# Editing a nanobody against ribosomal protein S15

The target is 30S ribosomal protein S15 from Planctomycetia, possibly just one domain of it: MTLWKPVRLRWCSQADVLTAFQIVGREIRNKCRRFDGEGLSQADASELAGRIREQRELVRQLIDSRDGRRVRHLLKLNRKLRRRLLELAEKNGLEGTVLRSK

The starting binder is a 122-residue nanobody (VHH): QVQLVESGGGSVQPGESLRLSCQASGRSVSLFAMAWYRQAPGKQRELVARIGSGGVTLYGDSAWGRFTISRDNTRNTVYLQMTSLNVEDTAVYYCNGEVVVNIRRDITVDYWGRGTQVTVSS

The site on the target combines a helical surface, running from A43 to Q61 and extending to V24, R82 and L86, with loops near both ends of the chain. At the start, the binder's CDR1 sits by target A43 and E47, CDR2 reaches the N-terminal loop, and CDR3 lies across A49, R53 and R82. Residues are numbered sequentially along each chain, without an antibody numbering scheme.

Every structure here, and every gain, loss or tie, is a computational estimate rather than a measurement. Each candidate is made from, and compared with, the best design so far, called the reference. Edits always name binder residues.

## I103Q

With I103Q, the complex is likely to be far looser than with the reference. In CDR3, I103 rests against target A45, A49, L86 and V98, while its backbone hydrogen-bonds to target R82. The glutamine variant cannot be placed on the target with confidence, so its contacts are unknown. A polar amide is plausibly a poor partner for this hydrophobic patch.

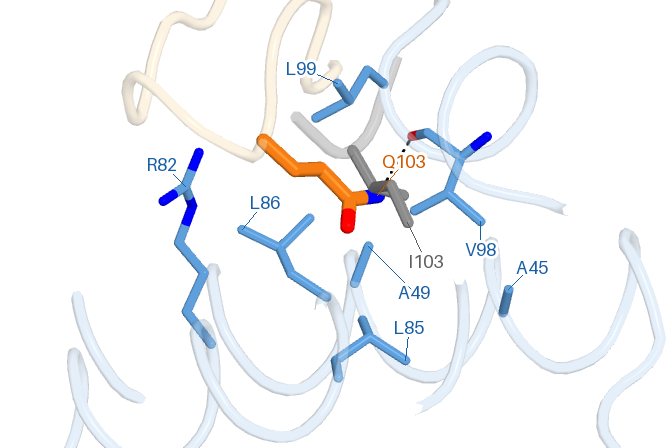
I103Q near target A45, A49, L86 and V98, with the old side chain in gray, the new one in orange and target residues in blue. Throughout, dashed lines are the polar contacts of just the one model drawn; the text counts only contacts that most of the models share.

## I103L

I103L is predicted to be a weaker binder. Leucine keeps the backbone hydrogen bond to target R82 but loses isoleucine's hydrophobic packing, and binder W64 comes off target C12. Since the two side chains differ only in where they branch, the patch seems to select for shape as well as greasiness.

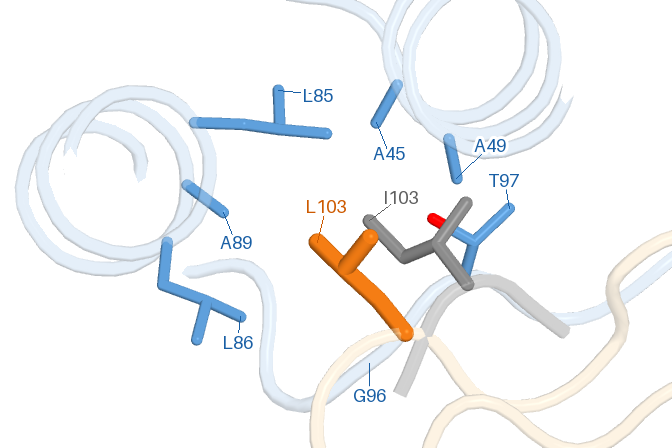
I103L beside target A45, A49 and L86.

## T57A

T57A points to a predicted gain in affinity. The CDR2 threonine only grazes target W11, whereas alanine makes a backbone-to-backbone hydrogen bond with target L9. CDR3 also picks up packing, with V100 on target R53, N102 on T97 and I103 on G96, though binder W64 leaves target C12. Trimming the side chain may let the two backbones approach each other. This candidate becomes the reference.

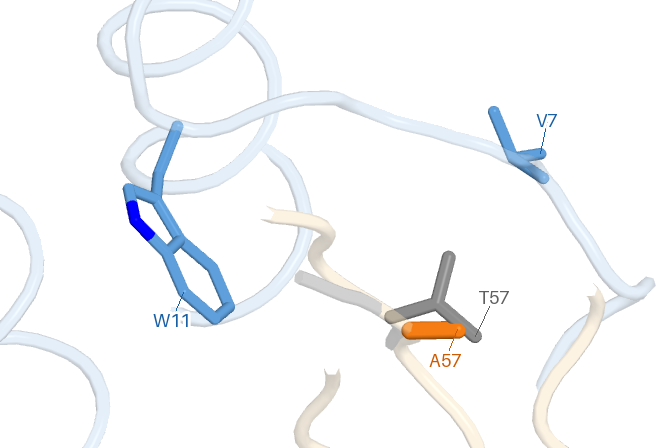
T57A beside target V7 and W11.

## V100P + N102Y

The complex bearing V100P + N102Y is expected to be much looser. In the reference, binder V100 hydrogen-bonds through its backbone to target S46 and touches A49 and R53, while binder N102 lies against target G96 and T97. The variant has no reliable modelled placement. Proline restricts the backbone and removes its NH, and tyrosine needs extra room, so either could be disrupting CDR3.

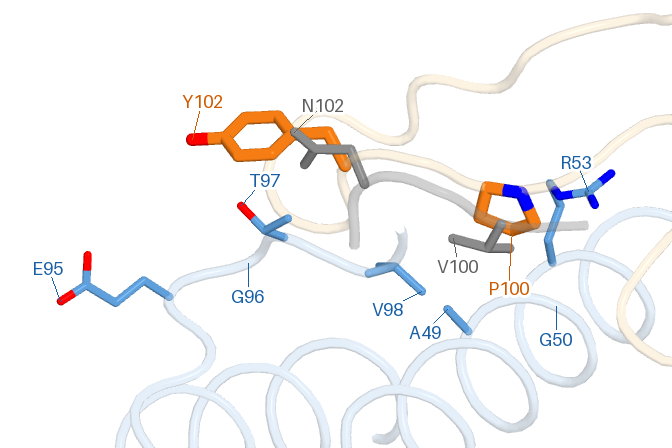
V100P + N102Y near target A49, R53, G96 and T97.

## G52F + V109I

In the model, G52F + V109I binds about as well as the reference. G52 in CDR2 hardly reaches target E54, while phenylalanine packs against target V24, E54 and L58. Position 109 in CDR3 has no steady contact before or after. There appears to be room for a ring at 52, but the added contacts bring no evident benefit, and neither edit is kept.

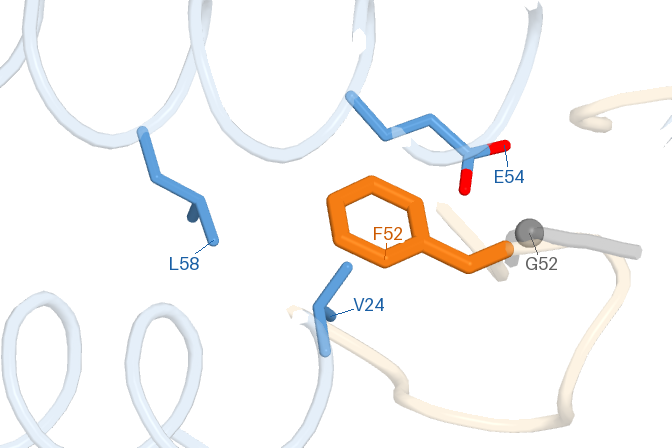
G52F beside target V24, E54 and L58.

## A57L + L58F

A57L + L58F comes with a predicted rise in affinity. Position 57 gives up its backbone bond to target L9 and has no steady contact as leucine. Next door, binder L58 touches target L9, W11 and L58, and its replacement F58 touches target V7, L9, E57 and L58. Elsewhere, binder R27 gains target L99 and binder S53 gains target G50 and R51, while binder V100 loses target R53.

The broad ring may suit the mostly nonpolar surface between the target's loop and helix, although neither edit is tested alone. Both go into the new reference.

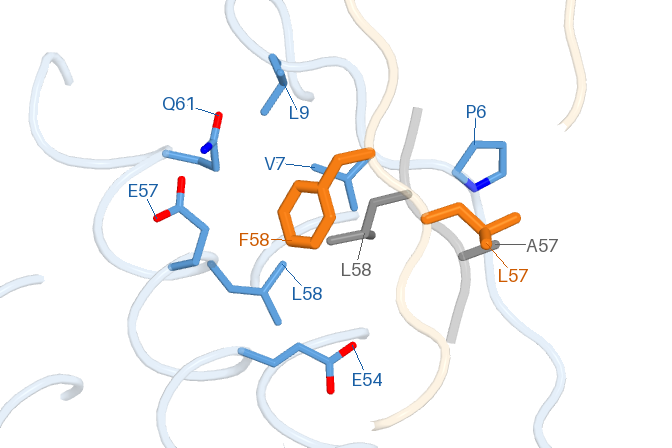
A57L + L58F near target P6, V7, L9, E57 and L58.

## S53T + Y59V

With S53T + Y59V, the complex is likely tighter. In CDR2, threonine keeps serine's packing on target G50 and R51 and adds E47. Binder Y59 only brushes target V7, R8 and L9, but V59 forms backbone-to-backbone hydrogen bonds with V7 and L9. Binder I103 loses its contact with target A49.

Valine favors an extended backbone, which could help it pair with the target's loop, and threonine's extra methyl may fill space against the helix. The credit cannot be divided, and both edits are carried into the reference.

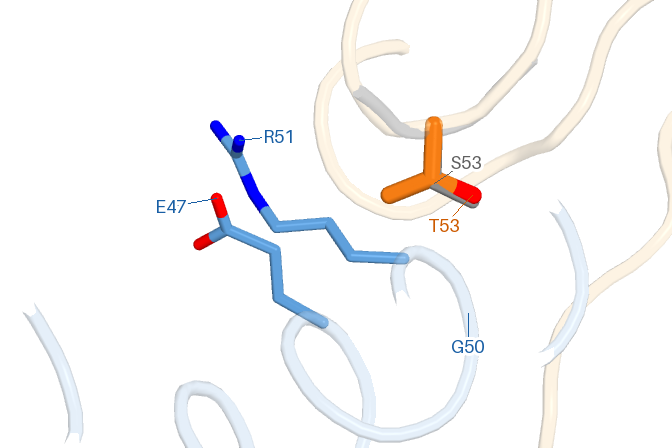
S53T beside target E47, G50 and R51.

## D106I

D106I is modelled as a poorer binder. In CDR3, D106 forms salt bridges with target R53 and R56 and packs against R53 and R82. Isoleucine retains only the R82 contact. Binder I103 gains packing on target A49 and L85 but loses its backbone bond to R82. The likely cost is removing a negative charge from a cluster of arginines.

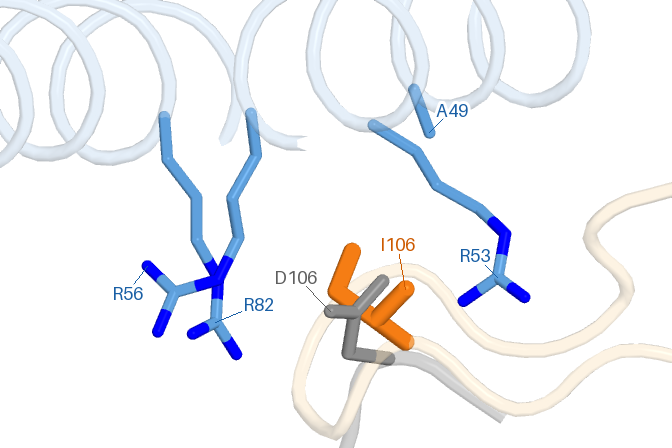
D106I among target R53, R56 and R82.

## V100I

The forecast for V100I is a loss of affinity. Both side chains pack against target A49, and both backbones hydrogen-bond to S46. Nearby, binder I103 regains target A49 while binder D106 stops packing on target R53. The extra carbon may nudge CDR3 out of its preferred fit, but such small contact changes do not clearly explain the result.

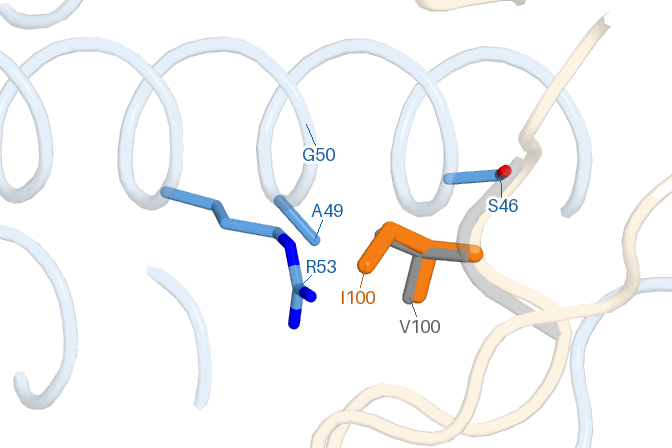
V100I beside target S46, A49 and R53.

## G55W + R105G

G55W + R105G likely makes the complex far looser. In CDR2, G55 hydrogen-bonds through its backbone to target W4 and E54, whereas tryptophan packs against target A20, I23 and V24. In CDR3, R105 scarcely touches target R82, and its glycine replacement makes a backbone bond to R53.

The whole binder shifts. Its T53 and L57 gain contacts with target E54, but CDR1 loses its hold, with R27 leaving target L99 and R100, and L31 leaving A43. A bulky ring in a close-fitting turn could force that move, though R105G may contribute.

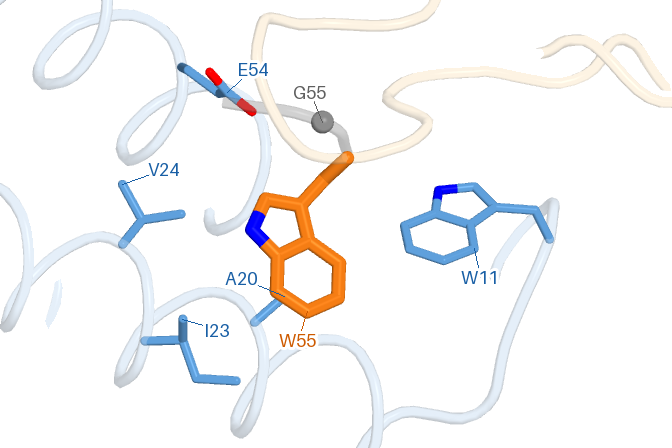
G55W near target A20, I23, V24 and E54, with the old binder laid onto the new pose.

## L31V

L31V is expected to bind less well. In CDR1, leucine spans target A43 and E47, while the shorter valine reaches only A43. Glutamate has a nonpolar stretch below its charged tip, and losing cover of that stretch is a plausible cause.

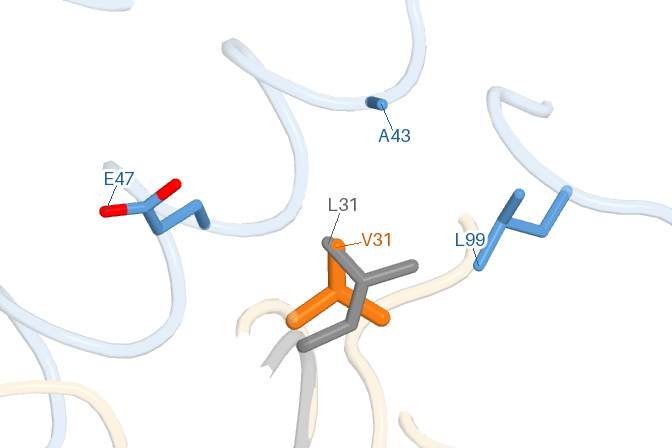
L31V beside target A43 and E47.

## T53S + G54N

T53S + G54N signals a large drop in predicted affinity. Position 53 trades its packing on target E47, G50 and R51 for a backbone bond to E54. Position 54 trades glycine's backbone bonds to target W4 and E54 for asparagine's packing on V24, R51 and E54. Binder G55 and V56 also lose their backbone bonds to target E54.

An earlier reference carried serine at 53, which casts suspicion on G54N without isolating it. This turn may need glycine's small size and flexibility to present its backbone to the target.

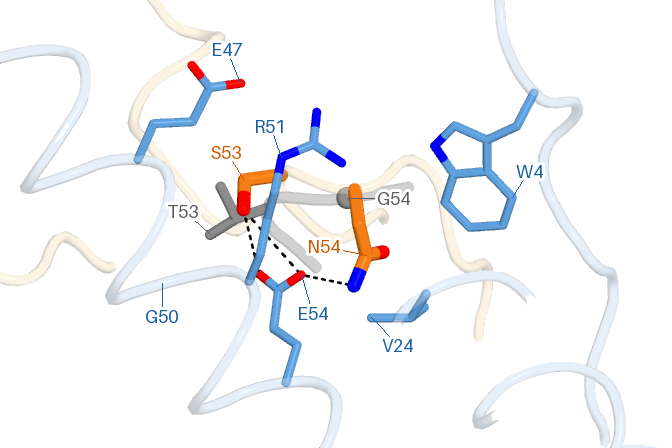
T53S + G54N near target W4, E47, R51 and E54.

## G52K + G55L

The complex with G52K + G55L is predicted to be much looser. Lysine packs against target E54, which G52 hardly touches, but forms no salt bridge with it. Leucine loses G55's backbone bonds to target W4 and E54 and only skims W11 and V24. Binder T53 comes off target E47 and G50, and binder F58 off target L58.

A new salt bridge from binder E46 to target K5, plus binder I103 packing on target A49, does not compensate. As with G55W, a side chain at 55 may disturb the turn, but again a second edit clouds the picture.

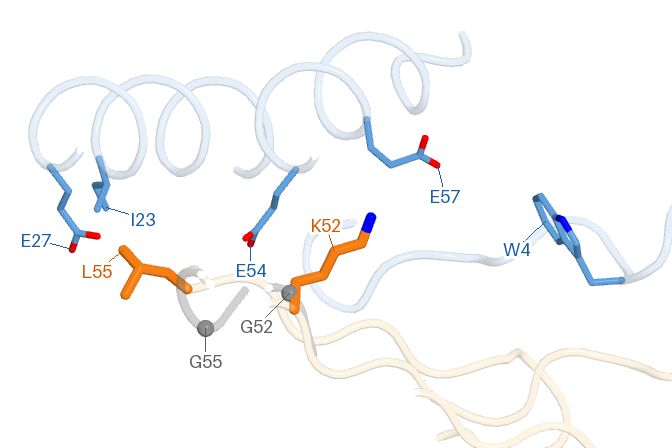
G52K + G55L near target W4, I23, E54 and E57.

## D106Y

D106Y behaves in the model as a much weaker binder. Tyrosine packs against target A49, R53, R56 and R82, yet loses aspartate's salt bridges to R53 and R56. Binder F58 also swaps target E57 for L62. An aromatic ring can lie well against arginine, but here that appears to be no substitute for charge pairing.

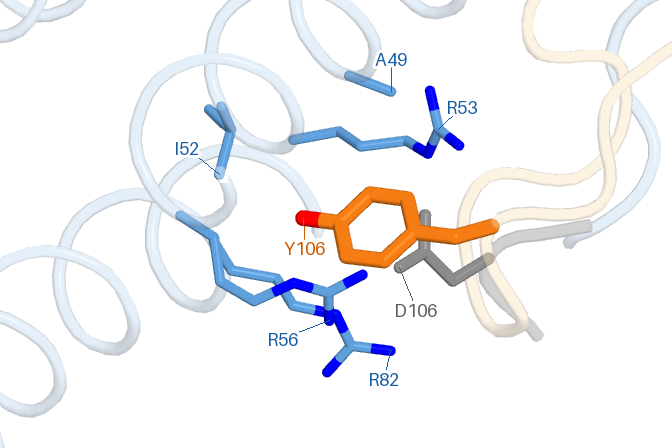
D106Y among target A49, R53, R56 and R82.

## L31S + R50L

L31S + R50L carries a steep predicted loss of affinity. In the reference, binder L31 covers target A43 and E47, and R50 in CDR2 only just reaches target E57. The variant yields no trustworthy binding arrangement. Serine probably sacrifices the CDR1 packing, while removing the arginine could change local charge or the support for CDR2. Their effects cannot be separated.

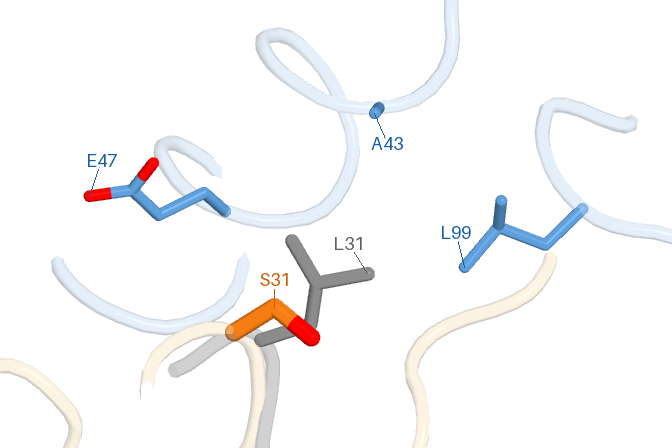
L31S near target A43, E47 and L99, with the variant laid onto the earlier design's pose.

## D106Q

With D106Q, the complex is likely far looser. Glutamine keeps the packing on target R82 but loses the contacts with R53 and R56. Binder F58 gains target L62 and I103 gains L85, while binder N102 loses target G96. Aliphatic, aromatic and neutral polar replacements all fall short of aspartate, suggesting that its negative charge is what matters.

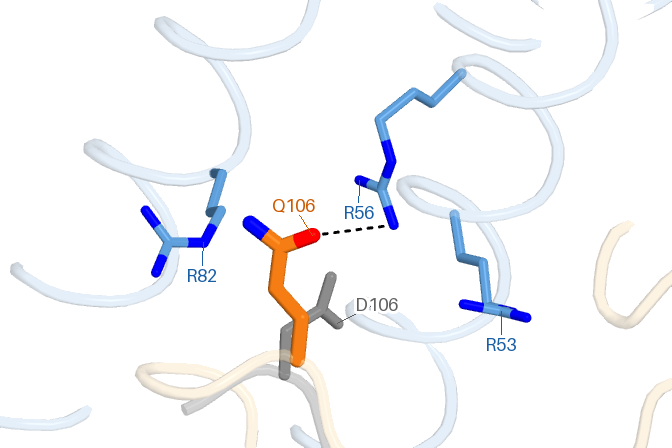
D106Q among target R53, R56 and R82.

## L31F

L31F is computed to be a weaker binder. Phenylalanine touches target A43 and E47 just as leucine does, so the contacts do not account for the loss. Taken with L31V, it suggests that leucine's size and shape fit better than either a shorter branch or a flat ring.

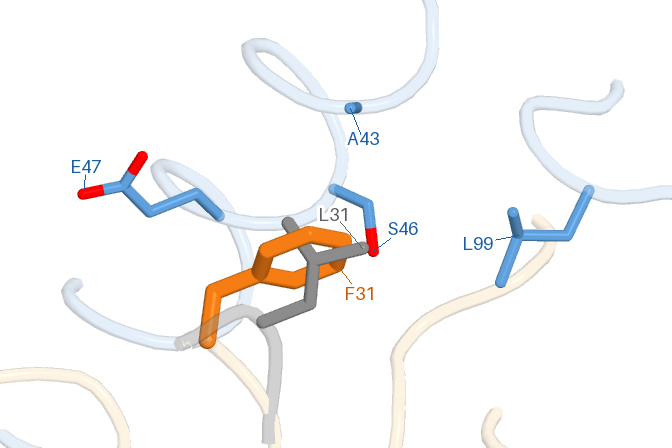
L31F beside target A43, S46 and E47.

## T53K

The prediction for T53K is a large loss of affinity. Lysine still packs against target E47 and R51, but loses G50 and adds a backbone bond to E54. Binder G55 and V56 lose their own backbone bonds to target E54, and binder F58 leaves target L58, though binder I103 regains target A49. Despite the nearby glutamates, no salt bridge appears. The long side chain seems to unseat the CDR2 turn.

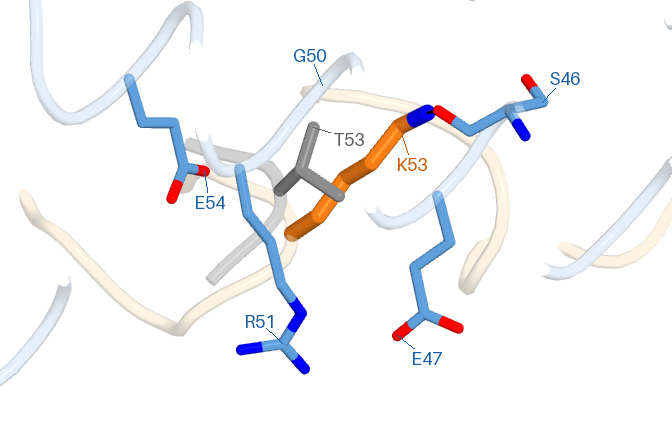
T53K beside target E47, G50, R51 and E54.

## V109I

The complex bearing V109I is likely about as tight as with the reference. Valine at this end of CDR3 now packs against target S101, which isoleucine only grazes. That contact at the target's tail appears to matter little, in line with the earlier tie for G52F + V109I. The edit is not kept.

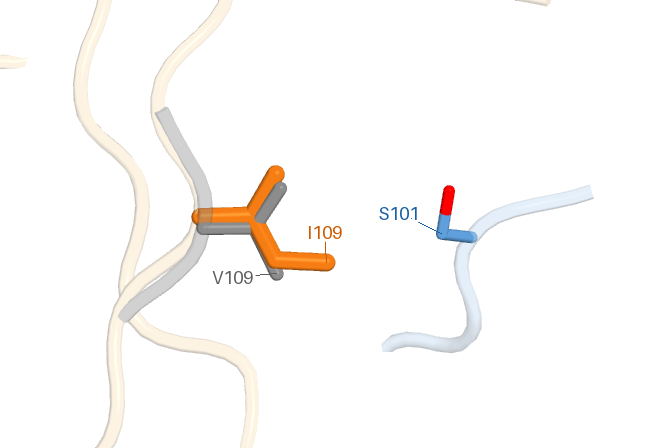
V109I beside target S101.

## The final design

The best design overall is the reference established by S53T + Y59V. It differs from the start by S53T + T57L + L58F + Y59V, all in CDR2, with position 57 passing through alanine on the way. It is predicted to bind far better than the starting nanobody, with a confidently modelled interface.

Its sequence is: QVQLVESGGGSVQPGESLRLSCQASGRSVSLFAMAWYRQAPGKQRELVARIGTGGVLFVGDSAWGRFTISRDNTRNTVYLQMTSLNVEDTAVYYCNGEVVVNIRRDITVDYWGRGTQVTVSS

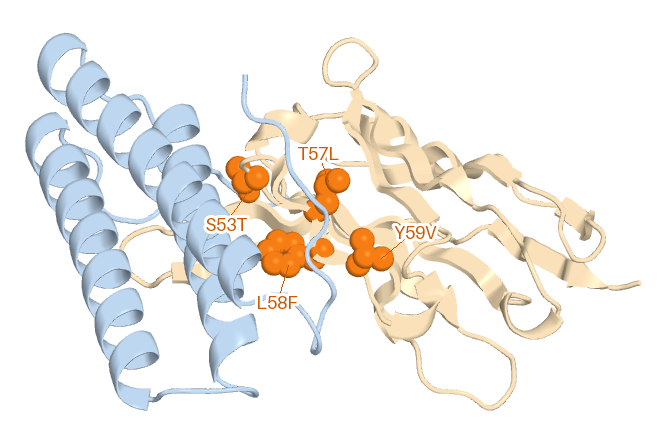
The whole final complex, with the target in pale blue, the binder in pale orange and the side chains that differ from the start as orange spheres.

## What this target wants from a binder

The predictions favor a CDR2 that brings its backbone close to the target. A compact threonine at 53 sits against target E47, G50 and R51, and glycines at 54 and 55 hydrogen-bond to target W4 and E54. Binder L57 and V59 pair with the backbone of the target's N-terminal loop, with L57 now also resting on target P6, while aromatic F58 bridges that loop and the helix. These preferences rest largely on paired edits, so they are best read as a package.

In CDR3, the predictions favor negatively charged aspartate at 106 for target R53 and R56, isoleucine at 103 for the hydrophobic patch of target A45, L86 and V98, and valine at 100 against target A49. In CDR1, they favor leucine at 31 across target A43 and E47. Position 109 accepts valine or isoleucine.

They argue against removing the charge at 106, putting a polar group at 103 or lysine at 53, and probably against adding side chains at 54 and 55. Even conservative hydrophobic swaps at 31, 100 and 103 lower predicted affinity. On this target, extra contacts do not appear to repay a lost salt bridge or a disrupted set of backbone hydrogen bonds.